Mutating an antibody Fv against a DUF6664 domain-containing protein

The target, a DUF6664 domain-containing protein from Eubacteriales: MKIAEIDTDDLPIWMCAVVDTVSENCKKRLKTSPQYSRIVEESDKLLSQYPFISTLIDRDKIETPMNLTLEQTKALSRFLALDADREDYERIQLYLMGCQHTIEVLQLLELL

The starting Fv: VH: EVTLKESGPALVKPTQTLTLTCTFSGFPEDSRFFALGWIRQPPGKALEWLANIYGLDYKGYNPSLKNRLTISKDTSKNQVVLTMTNMDPVDTATYYCARSLFNMIHVWGQGTMVTVSS VL: DIQMTQSPSSLSASVGDRVTITCLASEDIDDDLAWYQQKPGKAPKLLIYAADTLQSGVPSRFSGSGSGTDYTLTISSLQPEDFATYYCQQYYSDSLTFGGGTKVEIK

In silico complex, binder last:
Amino acid sequence: MKIAEIDTDDLPIWMCAVVDTVSENCKKRLKTSPQYSRIVEESDKLLSQYPFISTLIDRDKIETPMNLTLEQTKALSRFLALDADREDYERIQLYLMGCQHTIEVLQLLELL
Amino acid sequence: EVTLKESGPALVKPTQTLTLTCTFSGFPEDSRFFALGWIRQPPGKALEWLANIYGLDYKGYNPSLKNRLTISKDTSKNQVVLTMTNMDPVDTATYYCARSLFNMIHVWGQGTMVTVSS
Amino acid sequence: DIQMTQSPSSLSASVGDRVTITCLASEDIDDDLAWYQQKPGKAPKLLIYAADTLQSGVPSRFSGSGSGTDYTLTISSLQPEDFATYYCQQYYSDSLTFGGGTKVEIK
């Protein structure tokens, strides 16, 4: 299976299990980073203070327009910036874990 | 080294529930490639996949048997358990525990023979 | 379910013969195919995975080929220890299915 041909709505069960495990391990490893921890803490605070952000990111069905105040707009903008920063940390960590996982797979198959 | 050992009754009466246990070793407790399952083989016949359990709690079942099968994991005992309800003489087979990697069956247990008869 | 049709169901051969076993999938399985060897009274043993990749410790006289729906296991020079039943298995879908098996007997 080529990476570019992956359909995330139709993954094999084994791959779903791997993705969940790797995602949780990535977050556990990143908890030792003060920078990552501050990003997560500020993001969680914004979600608590501005519940409308959770409605948007949980893909709730939105059937009416939303009018945001300037304060709400700034909070959303800050949340999106923090979310992008969090994704950068996780992406780098996942890449490094992927390199390590390749070695482990080769060892399991006795190719090393 | 992954090792797998099946245990369960050698004889089951029709309509009873079969419970099979696979005791495993050689997996790290938090293994991202955890995948164990069950395959059966009636005497002189082909192999038939029954169920797999993956990772924390993902499960797959043979669709033709899904209503009769339950697979679960007890990590405190290093065990995977299969139950199969409403046993019938046609279910007489050797039952194998197996380790999968990417759904490819990599390691097989030695199997346990289960006979279903009155 | 993806049906796996394996042929022949049995064959007789002499030591040194080239043996070919075929496996036909009811749909494209993208090389997600394994071959197993099973001797009487024993569990199956993995020979080949990903259609053509030899498992560690398997003799080089075994080879796999094919793509799409048509796959082949070849034993280039049959040895006395190769008399067994061989199974193909697809792992493309989450519903794993096996071929019916090919019994290789000494002539």

Numbering runs sequentially along each chain shown. Antibody residues are always marked heavy or light, and unmarked residues are the target's. All structures and binding effects here come from computation, not measurement.

The site is mostly helical and largely hydrophobic. Heavy Y54, heavy F102 and heavy N103 gather around target W14, while heavy Y58 and light D94 meet neighbouring I13. Heavy F33 touches V18 and V105, and heavy R32 pairs with E104. Heavy L101 and light Y49 share L109, with light S56 at E110.

Trial 1 is light Y49F, and computed binding is essentially unchanged. This framework residue rests against L109 with or without its hydroxyl, suggesting that the ring is enough for that contact. Elsewhere, heavy F33 loses V18. The starting Fv remains the best design so far.

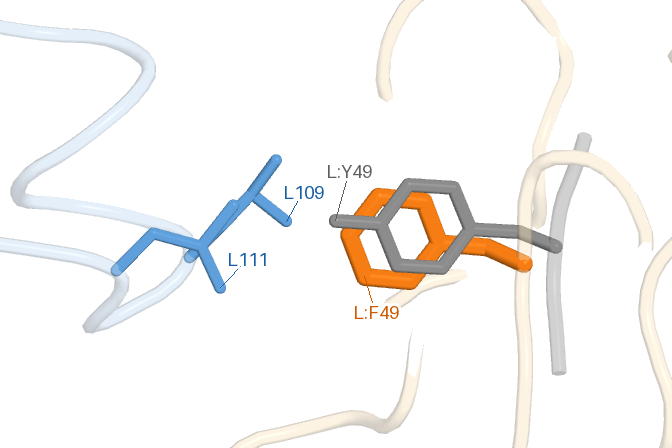
Light Y49F near L109 and L111, with the old side chain gray, the new one orange and target residues blue. These views use one predicted model apiece and draw its polar contacts as dashes; the discussion ignores those that don't recur across predictions.

In trial 2, heavy G55S/L101M, predicted affinity increases. In CDR-H2, glycine only grazes A17, whereas serine hydrogen-bonds to its backbone and to T21. In CDR-H3, the longer methionine keeps L109 and adds L108. Heavy F34 also gains L108 and heavy Y54 gains A17, though heavy F33 loses V18. Either mutation could be responsible, and both carry forward.

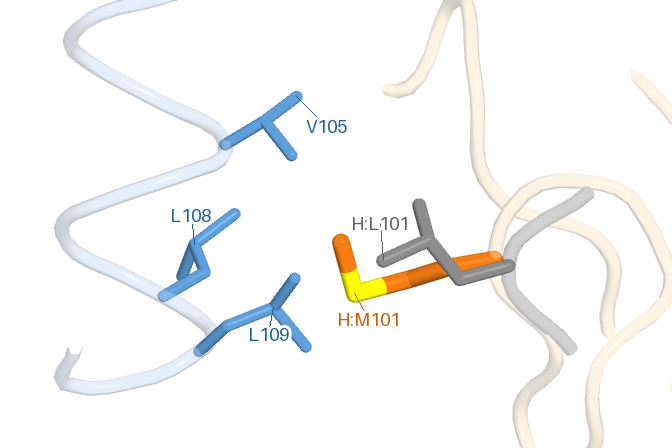
Heavy L101M with target V105, L108 and L109.

Trial 3, heavy Y58L, is predicted to be damaging. This CDR-H2 tyrosine lies along I13, C16, A17 and D20 and hydrogen-bonds to D20. Leucine keeps only C16 and A17, probably because it is too short to span that stretch of helix and has no hydroxyl to offer the aspartate.

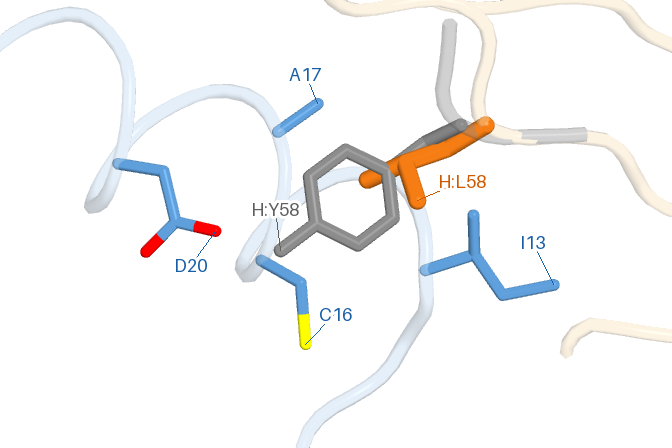
Heavy Y58L with target I13, C16, A17 and D20.

Trial 4 makes heavy R32P, and computed binding goes up. The CDR-H1 arginine touches T21, hydrogen-bonds to H101 and forms a salt bridge with E104. Proline gives up those polar bonds and settles against V18, T21 and V22. Heavy F33 regains V18, although some contacts around L108 to E110 disappear. A compact, rigid, nonpolar residue seems to suit this helix face better than a long charged one. The proline is kept.

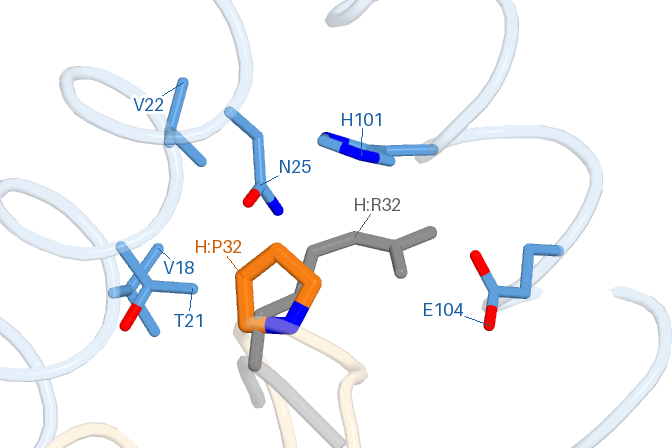
Heavy R32P with target V18, T21, V22, N25, H101 and E104.

With heavy F33M and light Y49T in trial 5, predicted affinity decreases. The phenylalanine bridges V18, H101 and V105, whereas methionine merely brushes V18, and heavy F102 loses V105 too. The light mutation removes only a faint contact with L111, so the missing heavy-chain ring is the likelier cause.

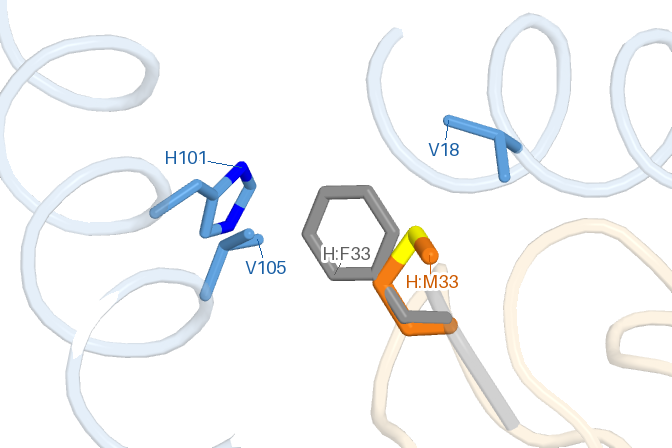
Heavy F33M with target V18, H101 and V105.

Trial 6, heavy S55N/M101L, is predicted to be advantageous. Asparagine stays against T21 without serine's hydrogen bonds, and the restored leucine holds L109 but not V105. These local losses don't explain the gain. It may arise elsewhere: heavy P28 now meets E104, the heavy D30 backbone hydrogen-bonds to N25, and light Y49 returns to L109. This becomes the best design so far.

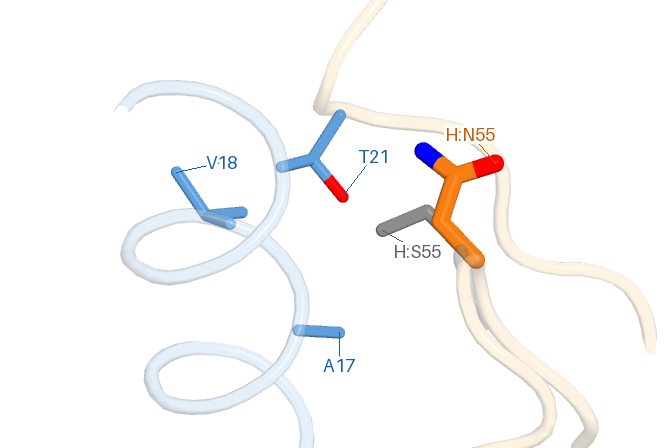
Heavy S55N with target A17, V18 and T21.

Trial 7 introduces heavy Y54R/Y58S, and computed binding goes down. Arginine retains W14 and A17 but loses I13. Serine only skims I13 and A17, giving up C16 and the D20 hydrogen bond. Removing both CDR-H2 rings probably leaves this hydrophobic patch poorly covered, though their shares can't be separated.

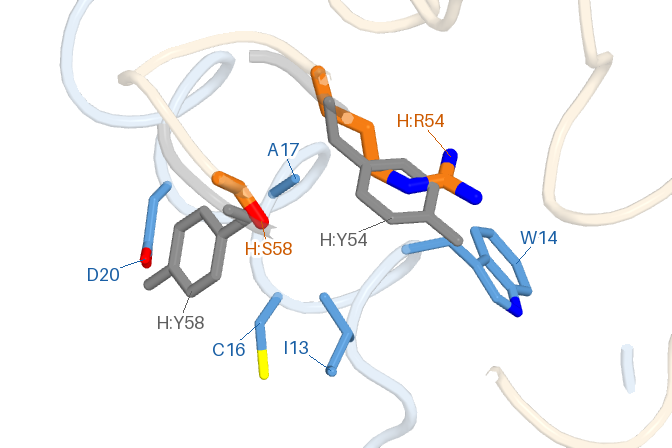
Heavy Y54R/Y58S with target I13, W14, C16, A17 and D20.

Heavy F102E and light D94F make up trial 8, which is predicted to be damaging. Glutamate stays beside W14 but loses V105, and brings a charge into nonpolar surroundings. In CDR-L3, phenylalanine still touches I13 but lacks aspartate's P12 contact and its hydrogen bond to the I13 backbone. Either change could be costly.

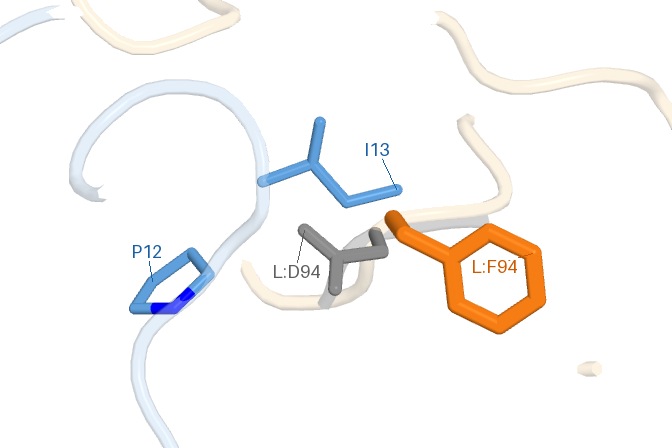
Light D94F with target P12 and I13.

In trial 9, heavy Y54W/Y58P, predicted affinity decreases sharply. Tryptophan holds I13 and W14 but loses A17. Proline keeps only I13 from the tyrosine's long footprint, with no bond to D20. It may also distort CDR-H2, where neighbouring contacts with T21 shift, but the bulkier tryptophan could contribute as well.

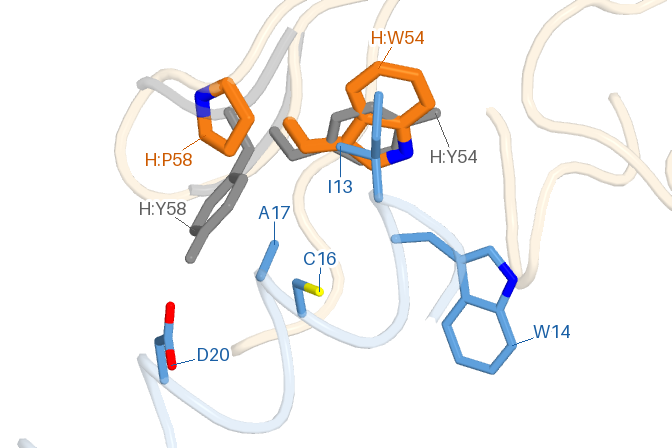
Heavy Y54W/Y58P with target I13, W14, C16, A17 and D20.

Trial 10, heavy F102M/H106V in CDR-H3, is predicted to be tolerated. Methionine keeps W14 and loses V105, which heavy L101 picks up. Valine sits against L108, which histidine hardly reaches, while heavy R99 lets go of it. The same surface stays covered, which may explain the even result. Neither mutation is carried forward.

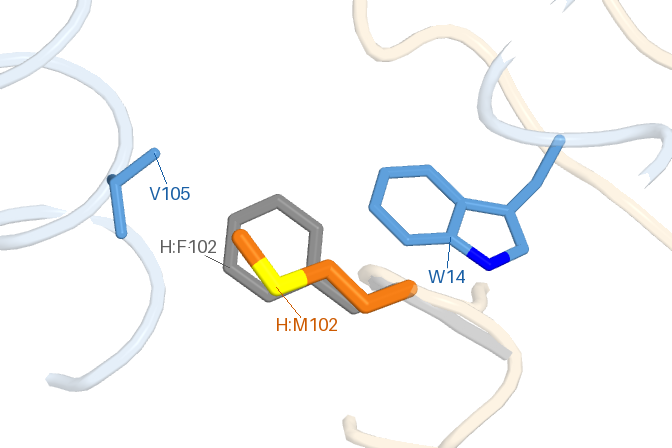
Heavy F102M with target W14 and V105.

Trial 11 pairs heavy D30Y with light Q55V, and computed binding goes down. With tyrosine, the backbone hydrogen bond to N25 disappears, and heavy P28, heavy S31 and heavy F33 all lose contacts with E104. The light mutation costs only glancing contacts with L109 and E110, so a disturbed CDR-H1 is the more plausible explanation.

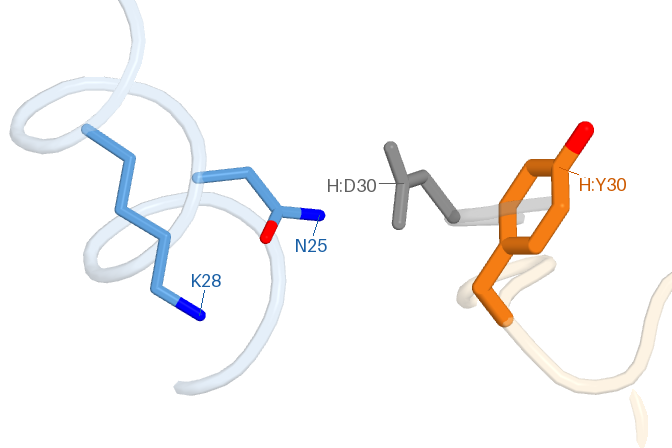
Heavy D30Y with target N25 and K28.

For heavy D30T with light D94Y, trial 12, predicted affinity decreases. Threonine preserves the backbone bond to N25. Tyrosine touches I13 but loses P12 and the I13 backbone bond, just as phenylalanine does. That casts suspicion on the light mutation, although heavy P28 also leaves E104 and heavy R99 leaves L108.

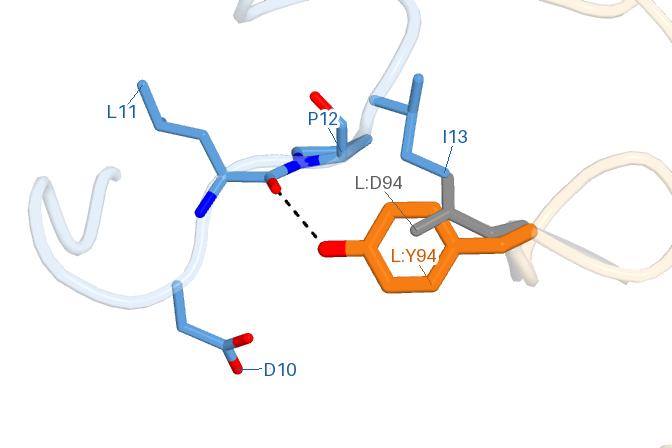
Light D94Y with target D10, L11, P12 and I13.

Trial 13 tests heavy F102I alone, and it is predicted to be damaging. Isoleucine keeps W14 but not V105, and heavy R99 loses L108. Trial 10 has these same losses without a penalty, so the difference may be that here no neighbour steps in to replace them.

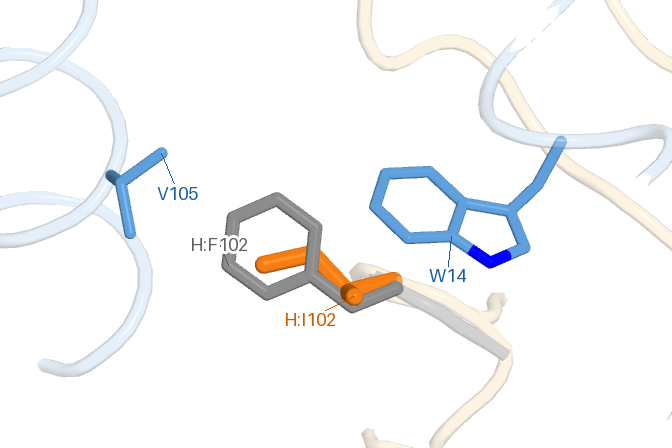
Heavy F102I with target W14 and V105.

Light S56K, trial 14, leaves computed binding about level. Both side chains touch E110 from CDR-L2. Despite the opposite charges, no salt bridge appears, perhaps because both groups are well served by water. The serine stays.

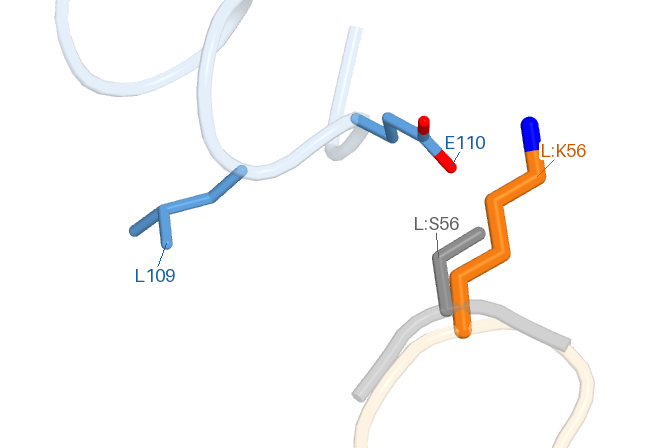
Light S56K with target L109 and E110.

Trial 15 combines heavy N55Y with light D94L, and computed binding goes down steeply. Beforehand, asparagine rests on T21 and aspartate holds P12 and I13. The mutant can't be placed reliably on the target, so there are no new contacts to interpret. Crowding near T21 and leucine's inability to make aspartate's hydrogen bond are only possibilities.

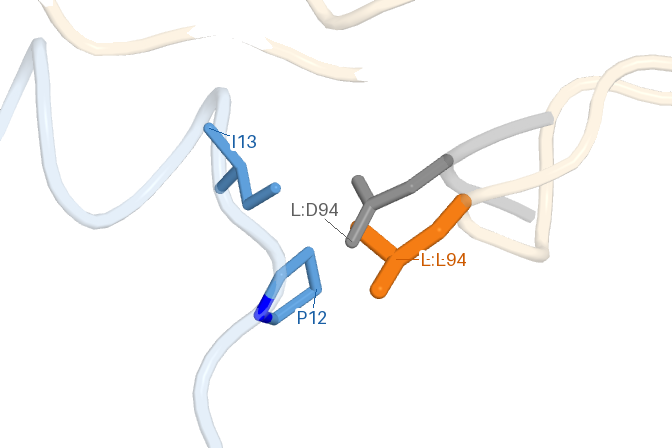
Light D94L with target P12 and I13.

Trial 16, heavy D30S/H106V, is predicted to be tolerated. Serine maintains the bond to N25, as makes sense for a backbone interaction. Histidine grazes L108 and L109 and valine here grazes just L109, so little changes. The best design so far stands.

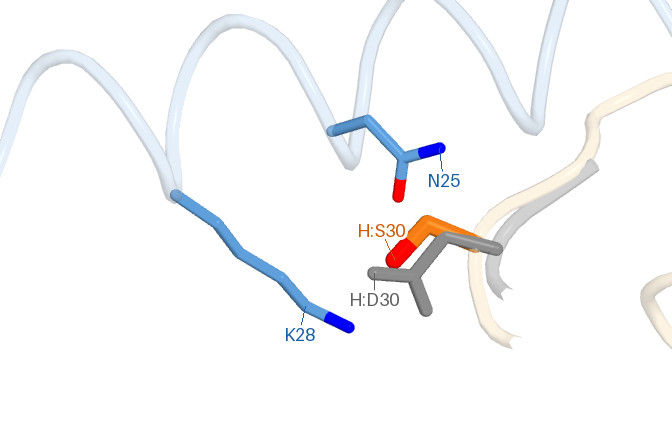
Heavy D30S with target N25 and K28.

The best design overall comes from trial 6: VH: EVTLKESGPALVKPTQTLTLTCTFSGFPEDSPFFALGWIRQPPGKALEWLANIYNLDYKGYNPSLKNRLTISKDTSKNQVVLTMTNMDPVDTATYYCARSLFNMIHVWGQGTMVTVSS VL: DIQMTQSPSSLSASVGDRVTITCLASEDIDDDLAWYQQKPGKAPKLLIYAADTLQSGVPSRFSGSGSGTDYTLTISSLQPEDFATYYCQQYYSDSLTFGGGTKVEIK

It differs from the start by heavy R32P/G55N. Its predicted affinity is far higher than the start's, and its interface is modelled with moderate confidence.

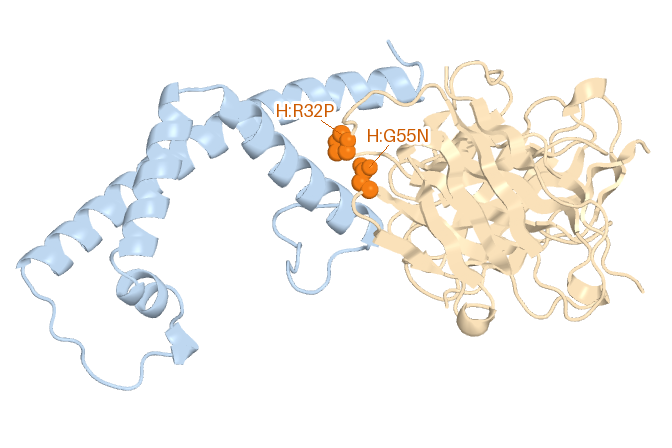
The whole final complex, target pale blue and binder pale orange, with side chains that differ from the start as orange spheres.

For this target, the predictions favor aromatic cover over the hydrophobic helix faces. The clearest cases, each tested alone, are heavy Y58, spanning I13 to D20 with a hydrogen bond at the end, and heavy F102, bridging W14 and V105. Paired mutations also suggest keeping the rings of heavy F33 and heavy Y54. In CDR-H1, compact heavy P32 against V18, T21 and V22 is preferred to a salt-bridging arginine.

Around that core, the predictions lean toward small polar residues, though only on evidence from paired mutations: asparagine at heavy 55 beside T21, aspartate or serine at heavy 30 near N25, and aspartate at light 94 for the I13 backbone. Variants with aromatic or large hydrophobic residues at those positions all fare worse. The predictions also argue against leucine, serine or proline at heavy 58 and isoleucine or glutamate at heavy 102, where methionine is tolerated alongside heavy H106V. Light Y49F and light S56K bring neither a computed gain nor a clear cost.